# Fitting a nanobody to a DUF5659 surface

A binder for this site must cover nonpolar side chains without stranding the charged groups and exposed backbone that lie among them, since a polar group taken out of water needs a new partner. The target is a DUF5659 domain-containing protein from Candidatus Gottesmanbacteria, possibly a single domain of it, and the binder is a nanobody. All structures and changes in binding described here come from computation, with none measured.

Target sequence: MKTSDITLATTISLWILPEKIERIKNSNKVFFVYPENKKIDDIVEKYWRRELRVEPRSFFDQLRALKGQIYATE

Starting nanobody: QVQLVETGGGLVQAGGSLRLSCATSGFTVSGNLAGWYRQAPGKERELVASINPRGGPFYADSVKGRFTISRDNAKNTISLEMNSLKPDDTAVYYCNILITEPGYKGNWGQGTQVTVSS

Numbering is sequential along each chain and follows no antibody scheme. At the start, nanobody Leu33, Tyr37, Leu47 and Ser50 surround target Leu17, while CDR3 lies against the target helix bearing Gln69. Each design is compared with the baseline, the best design up to that point. Mutations are always in the nanobody.

## The CDR3 and CDR2 loops

Tyr104Leu improves predicted binding. The tyrosine has no lasting contact, whereas the leucine packs against target Pro18 and hydrogen-bonds through its backbone to target Gln69. Nanobody Ile99 also gains a backbone bond to Gln69, while Thr100 and Pro102 leave target Asp61 and Arg64. The smaller, nonpolar side chain seems to let CDR3 settle differently, and this design becomes the baseline.

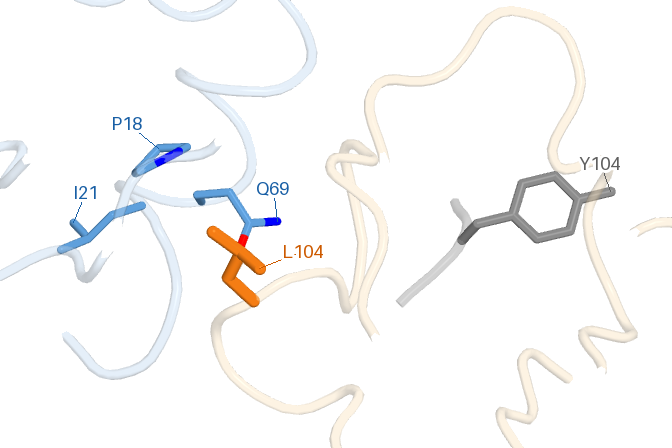
Tyr104Leu near target Pro18, Ile21 and Gln69, with the old side chain gray, the new one orange and target residues blue. These views use one predicted model apiece and draw its polar contacts as dashes; only those that persist from model to model count as bonds in the text.

Pro57Tyr, in CDR2, is expected to hurt. Either residue makes a backbone hydrogen bond to target Lys39, so the ring adds no contact. In CDR3, Thr100 returns to target Asp61, and the contacts just gained by Ile99 and Leu104 disappear. These losses may explain the result, though their link to position 57 is unclear. The baseline stands.

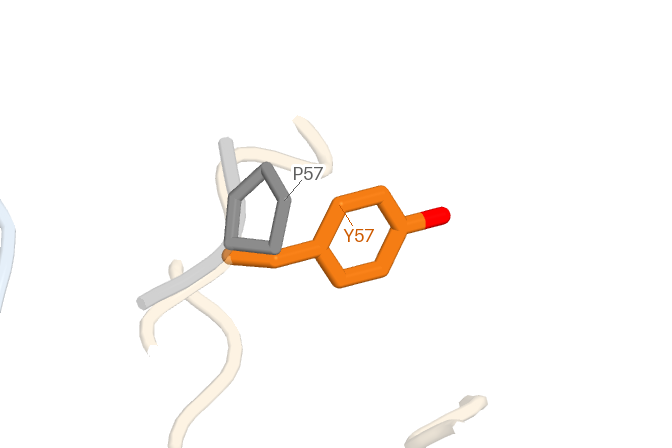
Pro57Tyr, with no target residue close enough to be drawn.

Glu101Ser/Pro102Leu/Lys105Tyr is far inferior by the score and is dropped. In the baseline, Glu101 grazes target Gly68, and the Pro102 backbone bonds to Gln69. Lys105 bonds to both of these target residues and packs against Gln69 and Ala72. The variant has no reliable pose, so its contacts are unknown and no single mutation can be blamed.

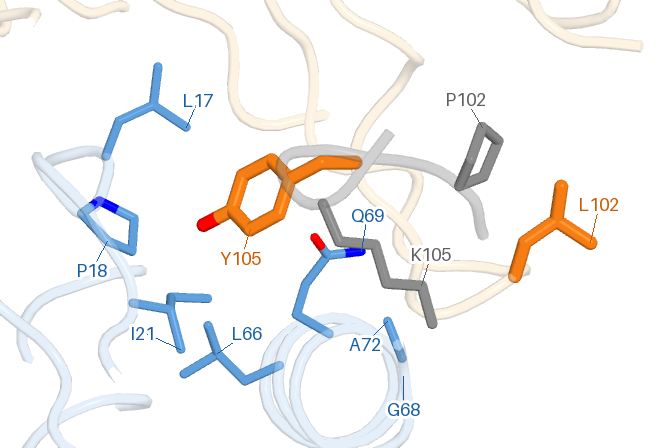
Lys105Tyr and Pro102Leu overlaid on the baseline pose, near target Gly68, Gln69 and Ala72.

Leu98Tyr greatly reduces predicted binding. This CDR3 leucine packs against Ala65, Leu66 and Gln69 on the target helix, and with tyrosine the complex cannot be modelled with confidence. A rigid ring with a polar tip may not fit the space.

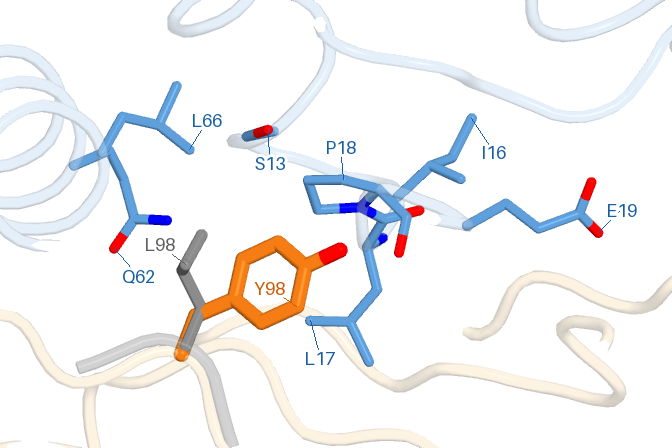
Leu98Tyr overlaid on the baseline pose, near target Leu17, Pro18, Gln62 and Leu66.

Leu98Ile is also expected to be a much weaker binder, again without a dependable pose. Isoleucine matches leucine in size and hydrophobicity but branches nearer the backbone. Taken with the tyrosine result, this suggests that the position selects for shape. Leu98 stays.

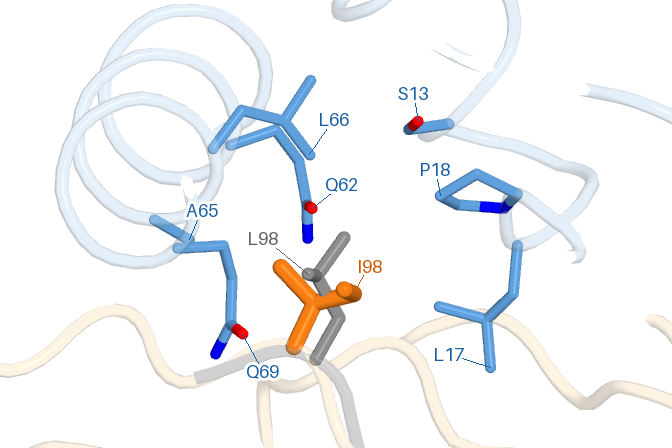
Leu98Ile near target Ala65, Leu66 and Gln69.

## The Leu17 loop and its surroundings

For Ala34Thr/Ser50Asp/Tyr59Phe, predicted binding is sharply reduced. Baseline Ala34 and Tyr59 only brush target Leu17 and Asn37, respectively. Ser50, in CDR2, packs against Leu17 and hydrogen-bonds to the target backbone at Trp15 and Leu17. Burying a carboxylate there could be costly, but three mutations and an uncertain pose leave the cause open. None is kept.

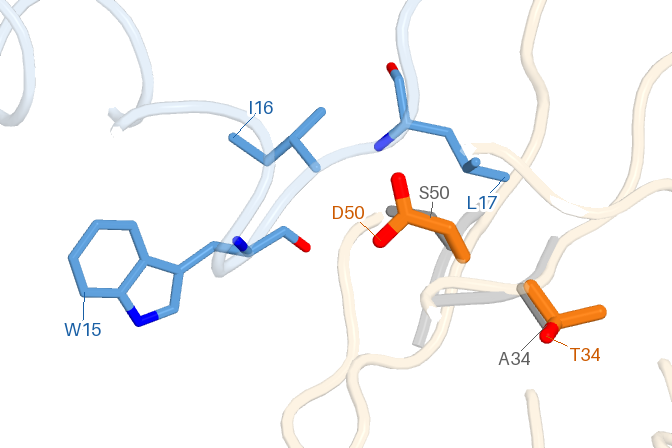
Ser50Asp and Ala34Thr overlaid on the baseline pose, near target Trp15, Ile16 and Leu17.

Ser50Arg/Leu98Val is expected to hurt badly and is set aside. It puts a long, charged side chain where serine meets the target backbone, and a shorter, beta-branched one where leucine meets the helix. Either could account for the lack of a credible pose.

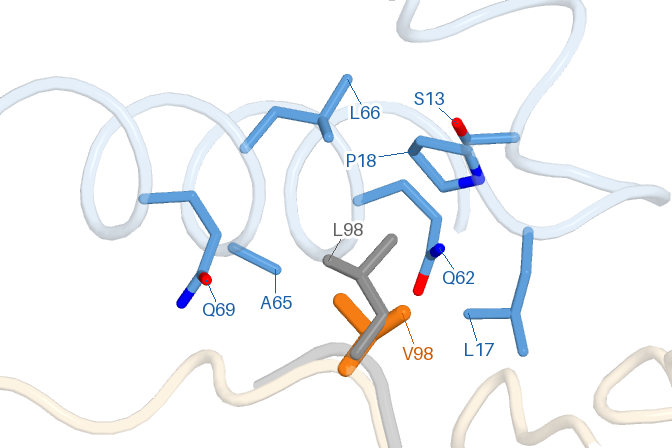
Leu98Val overlaid on the baseline pose, near target Ala65, Leu66 and Gln69.

By the score, Pro102Glu/Leu104Pro is far inferior, and the baseline stands. Both original residues bond to target Gln69 through their backbones, and Leu104 also covers Pro18. Proline lacks an amide hydrogen and restricts the backbone, so moving it may reshape CDR3, although no trustworthy pose is available to confirm this.

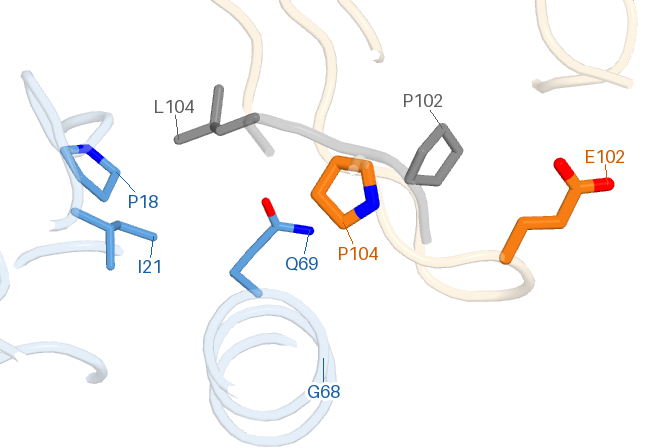
Leu104Pro and Pro102Glu overlaid on the baseline pose, near target Pro18, Ile21, Gly68 and Gln69.

Gly35Arg/Phe58Thr/Ile99Val is expected to bind much more weakly and is discarded. In the baseline, Gly35 lightly touches target Leu17, Phe58 packs against target Ile16, Pro35 and Asn37, and the Ile99 backbone bonds to Gln69. Added bulk at 35 and the lost ring at 58 are both plausible causes, and the variant cannot be placed reliably.

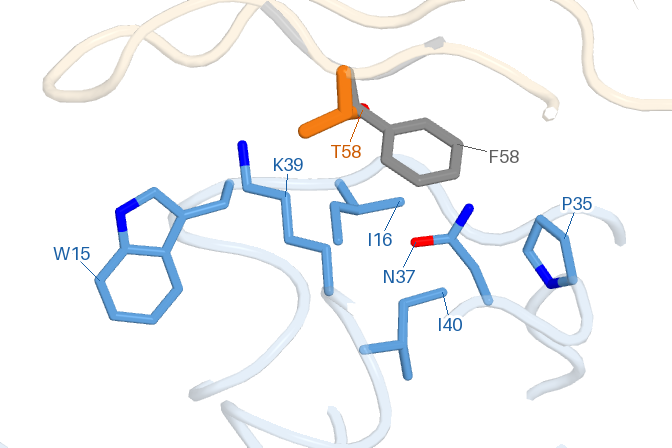
Phe58Thr overlaid on the baseline pose, near target Ile16, Pro35 and Asn37.

Ser50Tyr alone causes a large reduction in predicted binding, leaving no convincing pose. Tyrosine retains a hydroxyl but holds it far from where serine bonds to the target's Trp15 and Leu17 backbone. Every replacement tried here is larger than serine, which suggests a tight space. Ser50 stays.

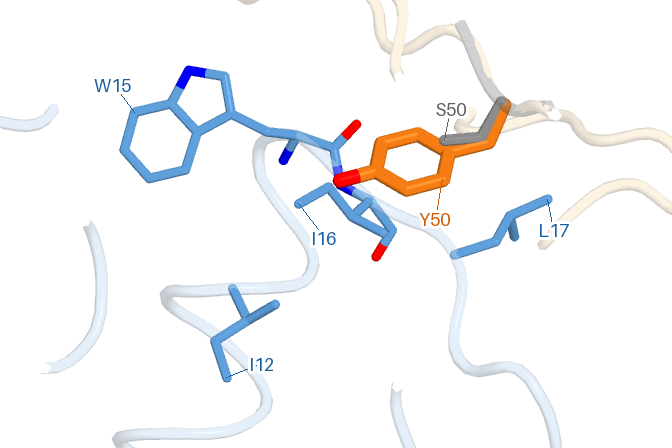
Ser50Tyr overlaid on the baseline pose, near target Trp15, Ile16 and Leu17.

## The Trp15 edge and the Gln69 helix

Gly56Asn/Thr100Ser is superior by the score and becomes the baseline. Asn56 grazes target Trp15, where glycine has no steady contact, and nearby nanobody Asn52 now packs against that ring. Ser100 trades threonine's backbone bond to Gln69 for light contact with target Arg64, Ala65 and Gly68. Better coverage of Trp15 may contribute, but neither mutation is tested alone.

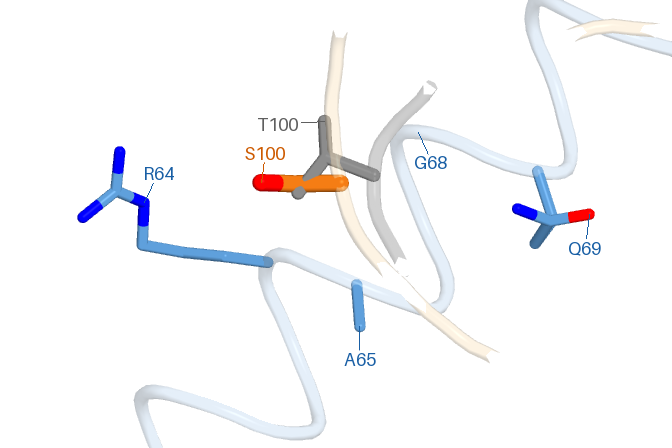
Thr100Ser near target Arg64, Ala65, Gly68 and Gln69.

Arg54Gln, in CDR2, is expected to help and is carried forward. Arginine only skims target Trp15, and glutamine only skims target Ser58. The gains appear in CDR3, where Leu104 packs against target Ile21 and Lys105 bonds to the backbone of target Tyr71. Removing a charge with no salt-bridge partner may be favorable, but the local contacts do not explain the result.

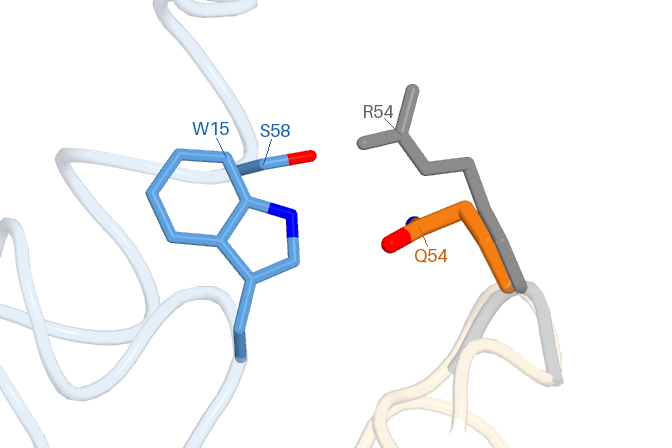
Arg54Gln near target Trp15 and Ser58.

With Phe58Tyr, predicted binding is reduced. Both rings pack against target Ile16, Pro35 and Asn37, and the added hydroxyl finds no hydrogen bond to the target. Meanwhile, nanobody Leu98 loses its packing against Gln69, and Lys105 loses its bonds to the target backbone at Gly68 and Tyr71. A small shift of the whole nanobody may be responsible. Phe58 is retained.

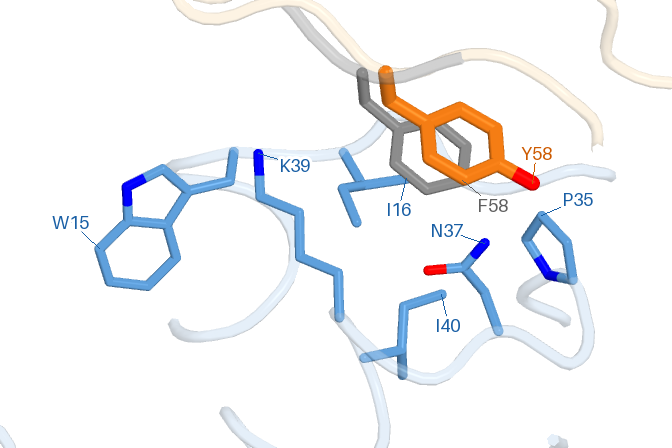
Phe58Tyr near target Ile16, Pro35 and Asn37.

## CDR1 and the base and tip of CDR3

Ala34Ser/Ile97Ser/Ile99Leu is expected to be a stronger binder and becomes the baseline. The mutated positions keep their roles: 34 brushes target Leu17, 97 makes no steady contact, and 99 bonds through its backbone to Gln69. The new contact belongs to nanobody Leu98, which reaches target Pro18. Changing both its neighbors may reposition it, though the credit cannot be divided among the three mutations.

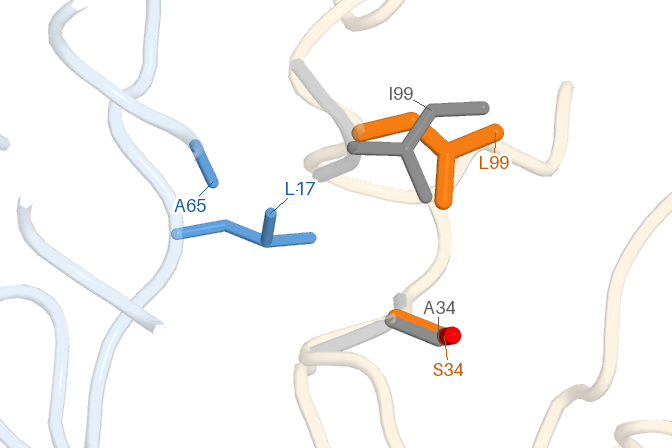
Ile99Leu and Ala34Ser near target Leu17 and Ala65.

Gly35Arg on its own is far inferior by the score and is dropped. Glycine just touches target Leu17, and arginine yields no reliable pose. There is probably little room for a long, charged side chain beside that leucine. This mutation could also be enough to explain the earlier triple mutant containing it.

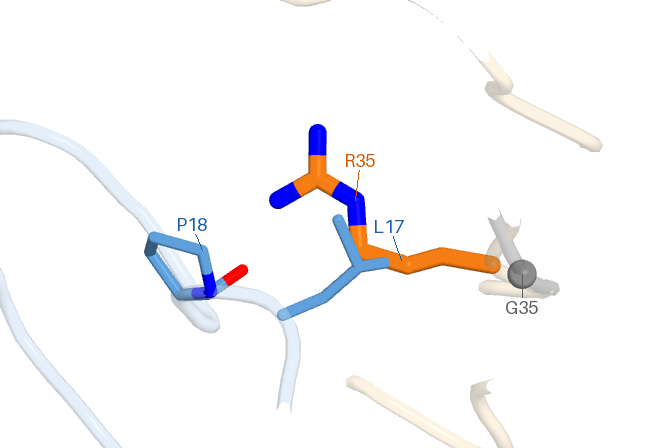
Gly35Arg overlaid on the baseline pose, near target Leu17 and Pro18.

Pro102Tyr leaves predicted binding essentially unchanged. Proline here only grazes target Gln69, while tyrosine bonds to it through the backbone, and nanobody Leu98 gains contact with target Leu17. However, Ser100 loses the backbone bond to Gln69 that it makes in this baseline, and Lys105 stops packing against Gln69. Gains and losses seem to cancel, and the baseline stands.

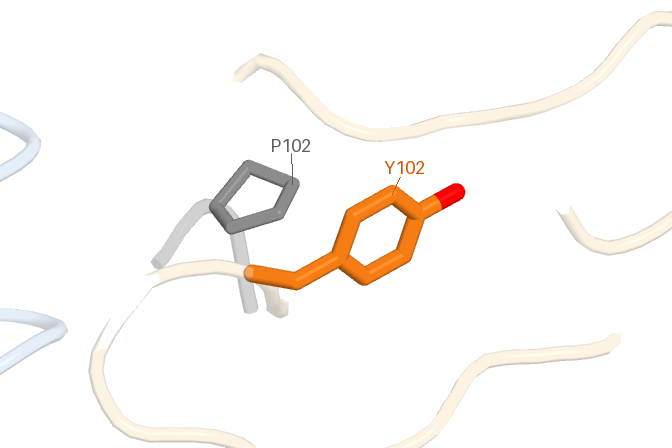
Pro102Tyr, with no target residue near enough to be shown.

Gly35Leu/Phe58Leu greatly reduces predicted binding and is not kept. It adds bulk beside target Leu17 and removes the ring that spans target Ile16, Pro35 and Asn37. With no dependable pose, the two effects cannot be separated, although crowding at 35 would agree with the arginine result.

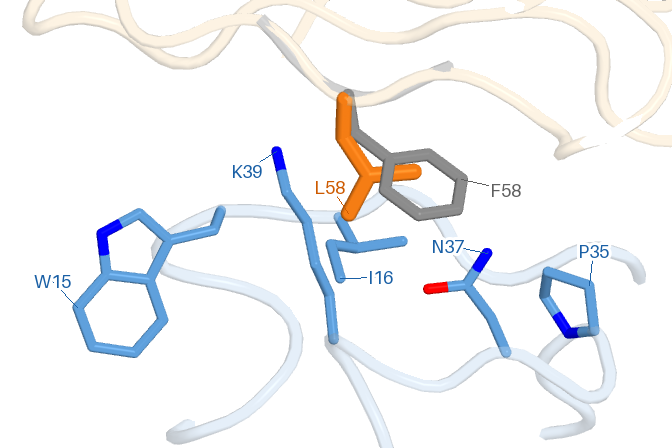
Phe58Leu overlaid on the baseline pose, near target Ile16, Pro35 and Asn37.

## The whole interface

The best design carries Ala34Ser/Arg54Gln/Gly56Asn/Ile97Ser/Ile99Leu/Thr100Ser/Tyr104Leu. It is far superior to the starting nanobody by the score, and its interface is modelled with confidence.

Final nanobody: QVQLVETGGGLVQAGGSLRLSCATSGFTVSGNLSGWYRQAPGKERELVASINPQGNPFYADSVKGRFTISRDNAKNTISLEMNSLKPDDTAVYYCNSLLSEPGLKGNWGQGTQVTVSS

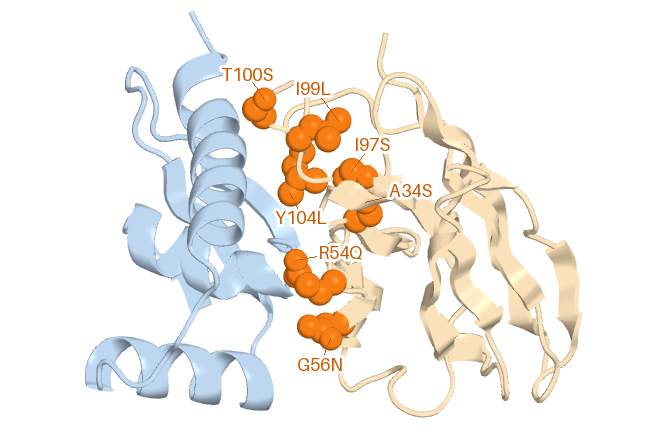
The final complex, with the target pale blue, the nanobody pale orange and side chains that differ from the start shown as orange spheres.

The predictions favor close, largely nonpolar packing around target Ile16, Leu17 and Pro18. Nanobody Leu33, Tyr37 and Leu47 supply much of it, with Glu44 forming a salt bridge to target Lys20 and Asp61 bonding to target Asn37, although none of these is varied. Within this face, the favored residues are glycine at 35, a small serine at 50 to bond to the target backbone, and phenylalanine at 58 over target Ile16 and Pro35.

In CDR3, the predictions favor leucine at 98 against target Pro18, Leu66 and Gln69, and leucine at 104 against Pro18 and Ile21. Target Gln69 is met by backbone hydrogen bonds from nanobody residues 99, 100 and 104, with Lys105 lying alongside, so the shape of the loop appears to matter as well as its side chains. At the rim, neutral glutamine is preferred to arginine at 54, and 102 tolerates tyrosine. The predictions disfavor bulk at 35 or 50, an aromatic or beta-branched residue at 98, and tyrosine at 57, 58 or 104.